# Shaping a nanobody against a DUF507 protein

How do you grip a helical surface where greasy, flexible methionines and leucines lie among charged lysine, arginine and glutamate? A binder must cover the nonpolar patches while leaving the polar groups with water or a partner. Our target is a DUF507 domain-containing protein from an Acidobacteriota bacterium. Every structure and effect described here is predicted, and none rests on a binding measurement.

Target sequence: MRLTSDEIEFLSRKIVKTLVAEGKLEVDSQPRVMGDIMKVITDEMSVEDRLNEEVRAVLMQHAAEMERSNMSYTDMFKMLKKKMAKEKGIIL

Starting nanobody: EVQLVESGGGLVQTGDSLRLSCAASGSGGITLMMAWFRQAPGKQRELVARVITDDNIAYADFAKVRFTISRDTAKQTVYLQMSSLRPEDTAVYYCAVLDTSAQYWGQGTQVTVSS

A model of the two together, with the target as the first chain:
Amino acid sequence: MRLTSDEIEFLSRKIVKTLVAEGKLEVDSQPRVMGDIMKVITDEMSVEDRLNEEVRAVLMQHAAEMERSNMSYTDMFKMLKKKMAKEKGIIL
Amino acid sequence: EVQLVESGGGLVQTGDSLRLSCAASGSGGITLMMAWFRQAPGKQRELVARVITDDNIAYADFAKVRFTISRDTAKQTVYLQMSSLRPEDTAVYYCAVLDTSAQYWGQGTQVTVSS
């Protein structure tokens, strides 16, 4: 799940406009809050990318063992990613 | 480090059943798989059965009907129920655990099936 910079900006702008329209955010705070939202989204995507890379590295390390044990790379990737995310407190 | 202790092997007759147990202790990382392998004299070690999680279990063709792998995650224990044993099942049976750090092996337990 990858978002471009333009998509992140669009989503962040839509969220802030909705909050202002609902009276939950003051107009003067809109640029600051939009920046904060964009940073949070960008940071969360970086976390998942780093997690994926770590999972891939672990599975590559054990490729021979997985082959001998009739283990599917795809199944192992999904299972290990879920377990590592839980251990690290990452929401997927 | 993970340490594995196997038990339940022995000498039995054709048609008998045996239940192998393997207790895991220690911690090396996230568990990926628990398995049983076997090695008959003069042959390569071969997979008997492995369990990954919940409903992801695989058996070698010779084991599909007669053997059942199971585990108790609370006890960190994996079992192999062997039924209708044949002389061809005679081998040293090894417990294996793969975690994110390494693959670990037990010492092996001898199963001998006489005619």

Residues are numbered sequentially along each chain, without an antibody numbering scheme. Mutations are always in the nanobody, and each variant is built on and compared with the current lead, initially the starting design.

## 1. I30H

Can histidine stand in for isoleucine in CDR1? I30H is predicted to be very harmful, leaving no reliable binding pose. I30 rests against the target's L80, K83, M84 and E87. Lysine and glutamate have nonpolar stems beneath their charges, so this patch probably suits an aliphatic side chain better than a flat, polar ring.

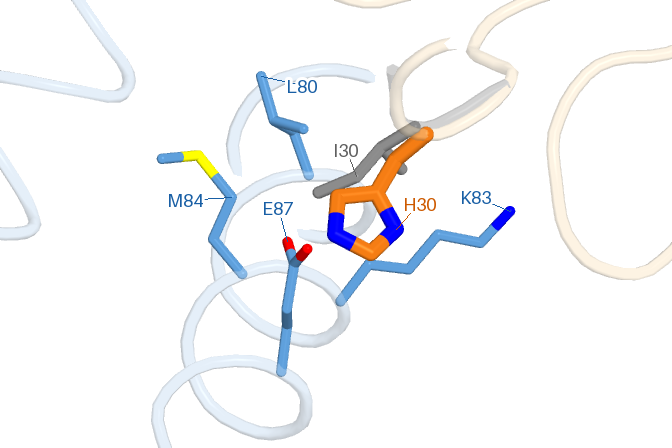
I30H is overlaid on the earlier pose beside target L80, K83, M84 and E87, with the old side chain gray, the new one orange and target residues blue. These views use one predicted model apiece and draw its polar contacts as dashes; a bond that most other predictions lack is treated as absent in the text.

## 2. Q103M

What happens when a CDR3 glutamine becomes methionine? With Q103M, the modelled interaction gets stronger, and this variant becomes the current lead. Both side chains lie against the target's E65. Methionine may cover the glutamate's carbon stem without the cost of stripping water from an amide.

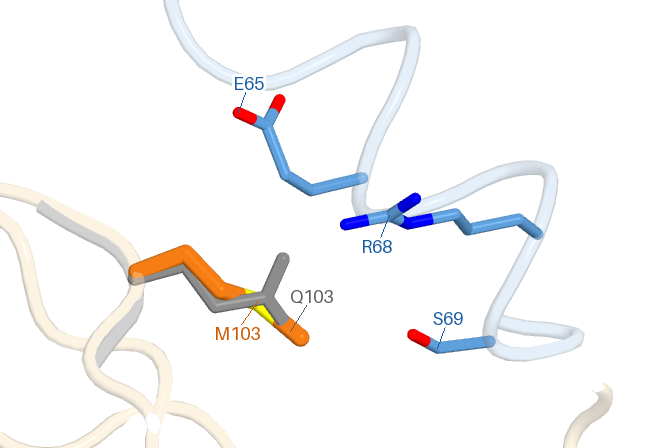
Q103M is shown with target E65, R68 and S69.

## 3. L32T

Will a smaller, more polar residue serve in CDR1? L32T sends computed binding sharply down, and no dependable pose emerges. L32 touches the target's M76 and L80. Threonine probably falls short of them and brings a hydroxyl into greasy surroundings.

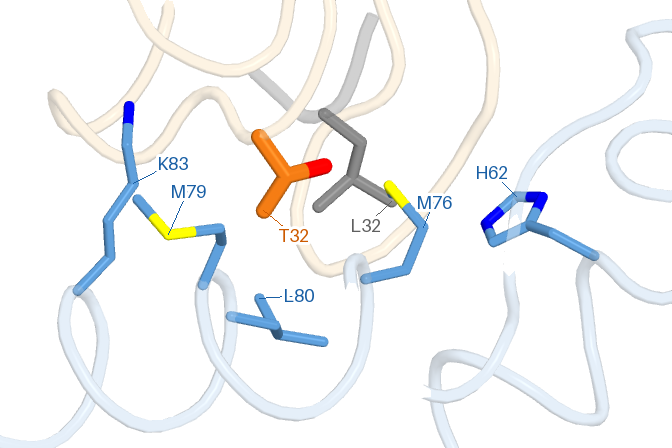
L32T is shown with target H62, M76, M79, L80 and K83.

## 4. N56K/S101R

What do two positive charges bring, one in CDR2 and one in CDR3? N56K/S101R is predicted to be harmless but no help, so the lead stays. K56 turns a hydrogen bond with target D75 into a salt bridge, while R101, like serine, only grazes target Q61 and H62. The binder's T53 gains contact with target M79 and K83, but its T31 loses a backbone hydrogen bond to K83. These changes may offset one another, and exposed salt bridges often add little.

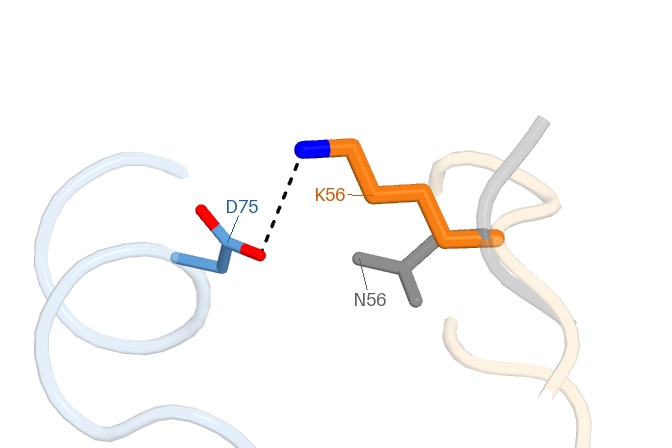
N56K is shown with target D75.

## 5. N56T/L98N

Suppose threonine enters CDR2 and asparagine enters CDR3? With N56T/L98N, computed binding is about level, and the lead is unchanged. The nanobody, however, docks differently. T56 has no stable partner, and position 98 leaves target H62, E65 and M71 to hydrogen-bond with target R56 and Y73 and touch M60 and Y73. This result therefore does not show that asparagine fits the original site.

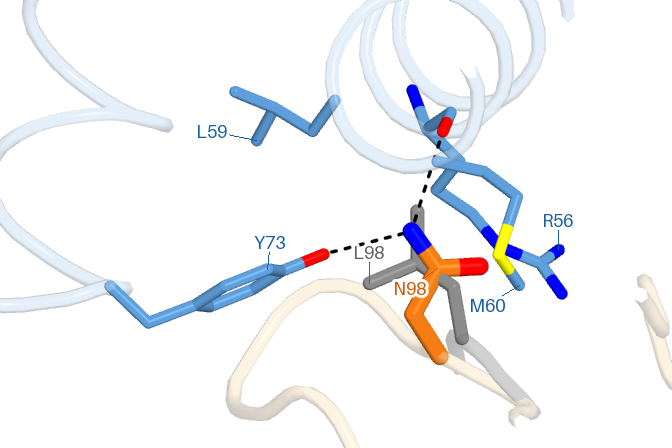
L98N is shown with target R56, L59, M60 and Y73, the earlier binder overlaid on the variant's pose.

## 6. L32Y/M33F

How do two neighboring aromatic rings fare in CDR1? L32Y/M33F is predicted to be severely harmful, with no convincing pose. In the lead, L32 meets target M76 and L80, and M33 meets target S69 and M71. Rigid rings may crowd these surfaces, though either mutation could be responsible.

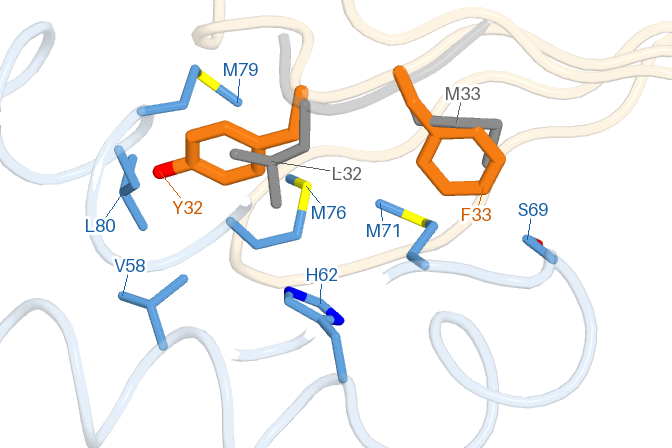
L32Y/M33F is overlaid on the earlier pose beside target V58, H62, S69, M71, M76, M79 and L80.

## 7. R50Y/T100S

What about tyrosine in CDR2 together with serine in CDR3? R50Y/T100S makes the modelled interaction far weaker and its geometry uncertain. R50 hydrogen-bonds to the target backbone at S69 and N70, an arrangement tyrosine is unlikely to copy. Serine also lacks the methyl group that may help T100 nestle against target V58 and L80. The two effects cannot be separated.

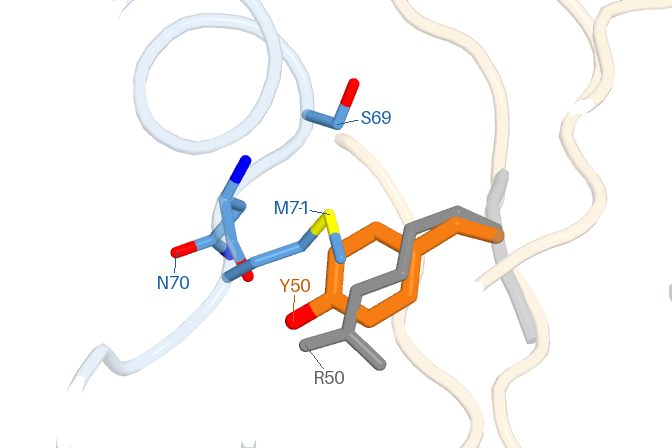
R50Y is overlaid on the earlier pose beside target S69, N70 and M71.

## 8. L98F

Does CDR3 prefer a larger hydrophobic residue? Computed binding drops steeply with L98F, and the model finds no trustworthy pose. L98 sits among target H62, E65 and M71, where a phenyl ring may be too bulky.

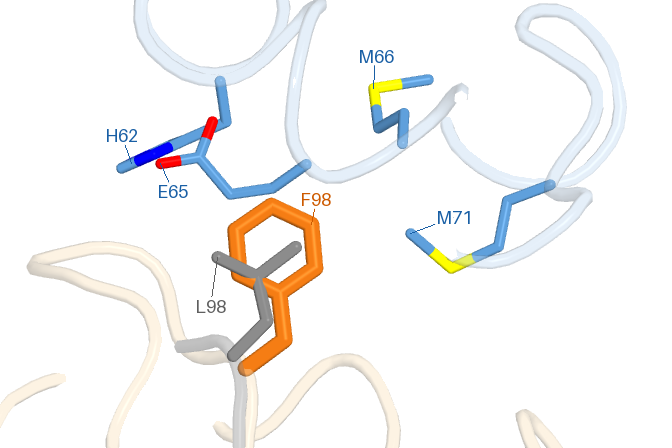
L98F is shown with target H62, E65, M66 and M71.

## 9. I30L/R50K

How much do two conservative swaps matter? I30L/R50K is predicted to be highly harmful, leaving the pose unresolved. Leucine rearranges the branching that faces target L80, K83, M84 and E87. Lysine keeps the charge but lacks arginine's broad array of hydrogen-bond donors for the target backbone at S69 and N70. Either could contribute.

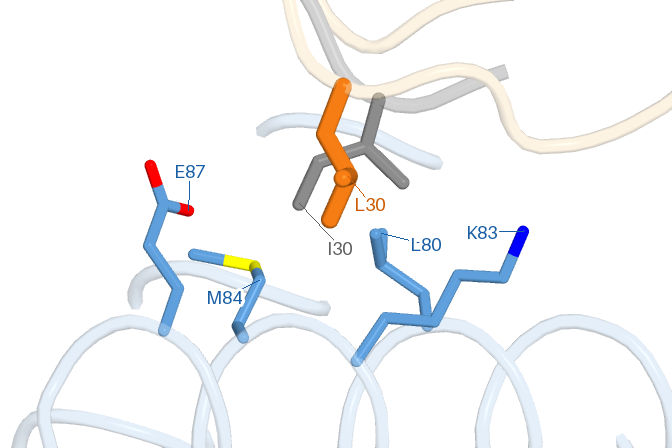
I30L is shown with target L80, K83, M84 and E87.

## 10. I30L/L32F

And if that leucine is paired with phenylalanine in CDR1? With I30L/L32F, the modelled interaction gets weaker, so the lead stands. L30 keeps target K83, M84 and E87 but loses L80. F32 adds target V58, L59 and M79 to M76 and L80, while the binder's F37 and I52 pick up target S69 and M79, respectively. More contacts evidently need not mean a better fit. Since a pose survives with I30L here, R50K becomes the likelier suspect in the previous variant.

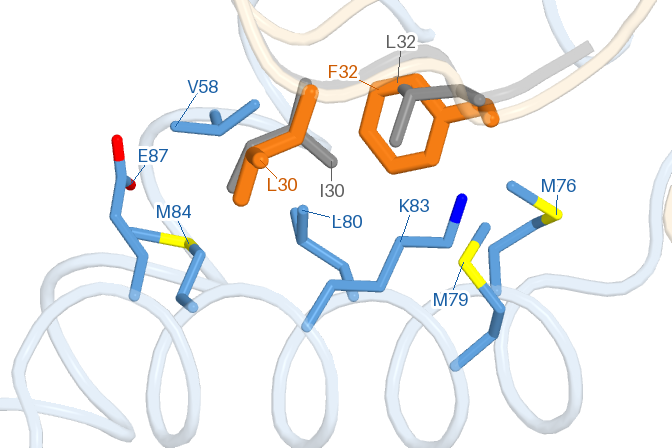
I30L/L32F is shown with target V58, M76, M79, L80, K83, M84 and E87.

## 11. L98I

Is leucine's isomer interchangeable with it in CDR3? L98I takes computed binding far down, with no credible pose. Isoleucine is equally greasy but branches closer to the backbone. Together with L98F, this suggests that the space among target H62, E65 and M71 selects for shape.

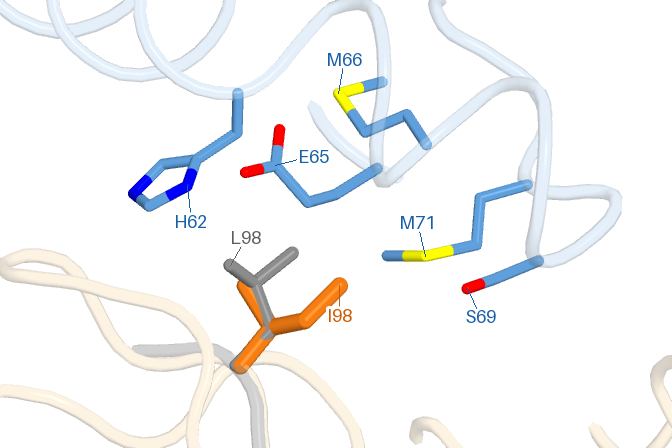
L98I is shown with target H62, E65, M66, S69 and M71.

## 12. L32T/D99L

What if L32T is combined with leucine in CDR3? L32T/D99L is predicted to be very harmful, and no settled pose appears. L32T alone already did this, probably by giving up packing on target M76 and L80. We learn little about position 99, which uses its backbone to hydrogen-bond with target H62.

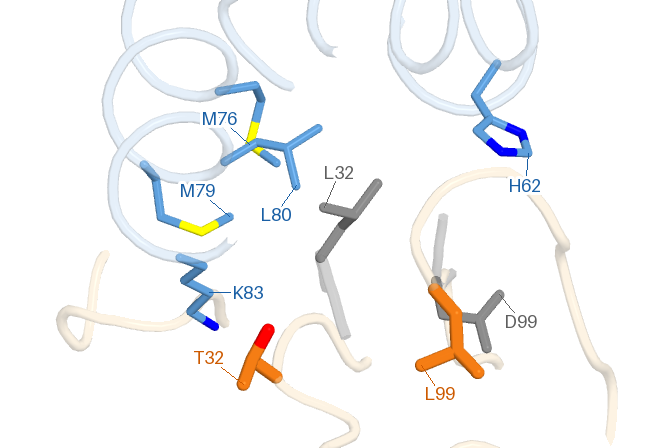
L32T/D99L is overlaid on the earlier pose beside target H62, M76, M79, L80 and K83.

## 13. I52T/T53S

What follows from shrinking two adjacent CDR2 residues? I52T/T53S is predicted to be helpful and joins Q103M in the current lead. I52 lay against target M71 and M76, whereas T52 only brushes M76. S53 now touches target M79, where T53 had no steady partner. The binder's D54 also reaches M79 and its R50 reaches target M71, although its T31 loses the backbone bond to target K83. Smaller side chains may let the loop settle closer, but neither mutation can take the credit alone.

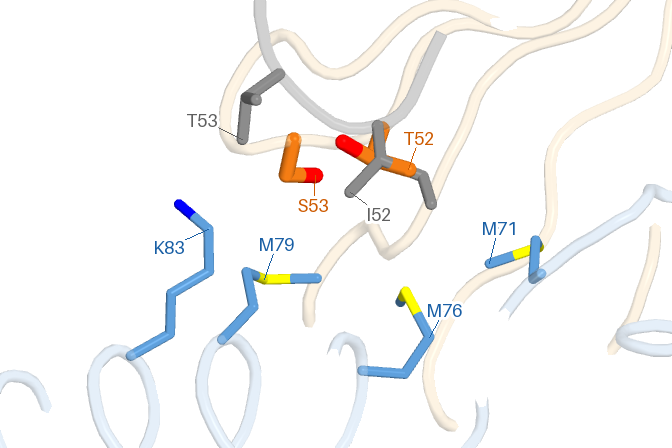
I52T/T53S is shown with target M71, M76, M79 and K83.

## 14. L32R/S101V

Can CDR1 take arginine while CDR3 takes valine? Under L32R/S101V, the modelled interaction gets much weaker and lacks a reliable pose. S101 scarcely meets target Q61 and H62, so the likelier cause is placing a charge against target M76 and L80 at position 32, though neither mutation is tested alone.

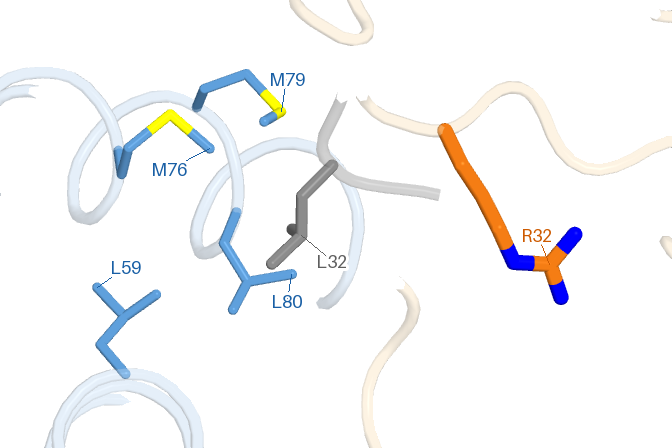
L32R is overlaid on the earlier pose beside target L59, M76, M79 and L80.

## 15. T100L

Would leucine suit position 100 of CDR3? Computed binding goes down with T100L, and it is not kept. The backbone hydrogen bond to target H62 and the contact with target L80 persist, but contact with target V58 disappears. The binder's S101 gains a backbone bond to target Q61, apparently too little to compensate. Compact threonine seems to fit better.

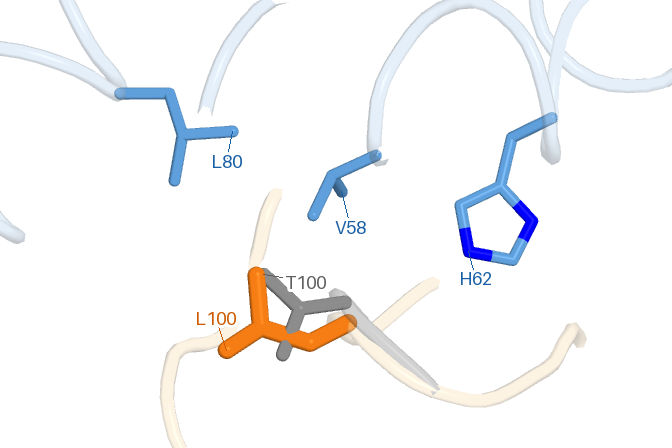
T100L is shown with target V58, H62 and L80.

## 16. S101R

What does arginine at position 101 do by itself? S101R is predicted to be harmless, with no clear gain, and the lead stays. Serine skims target Q61 and H62, and arginine skims only H62, suggesting a largely exposed position. A new contact between the binder's F37 and target R68 brings no evident benefit.

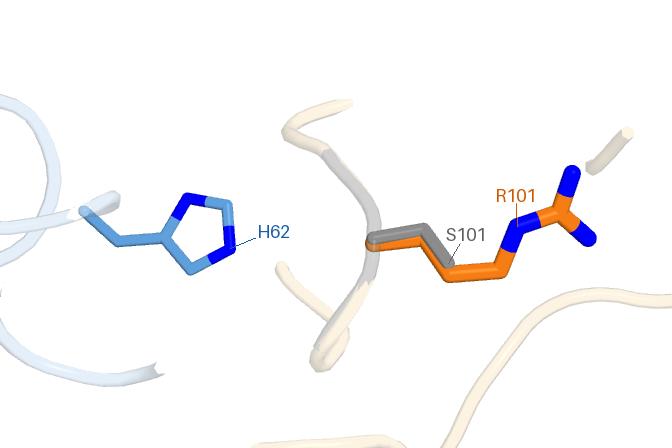
S101R is shown with target H62.

## What this target wants

The best design carries I52T/T53S/Q103M. Its predicted binding is far better than that of the start, and the modelled interface is moderately confident.

Final nanobody: EVQLVESGGGLVQTGDSLRLSCAASGSGGITLMMAWFRQAPGKQRELVARVTSDDNIAYADFAKVRFTISRDTAKQTVYLQMSSLRPEDTAVYYCAVLDTSAMYWGQGTQVTVSS

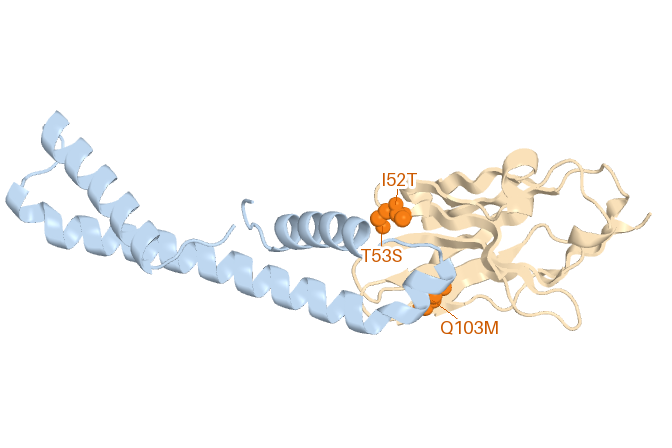
The final complex shows the target in pale blue, the binder in pale orange and the mutated side chains as orange spheres.

The predictions favor aliphatic side chains of particular shapes at the core: I30 against target L80, K83, M84 and E87, L32 against target M76 and L80, and L98 among target H62, E65 and M71. They also favor keeping M33 against target S69 and M71, and R50 bonded to the target backbone at S69 and N70, although these two are changed only in pairs. T100 supplies compact packing on target V58 and L80, and the backbones of binder residues 99 and 100 engage target H62.

Around this core, the models prefer methionine at 103 beside target E65 and the small T52/S53 pair, with CDR2 resting on target M79. Added positive charge at binder positions 56 and 101 brings no predicted gain. The changes to avoid are polar or charged residues at 30 and 32, aromatic rings in the core, and leucine at 100. Even an isomer swap at 98 is predicted to be costly.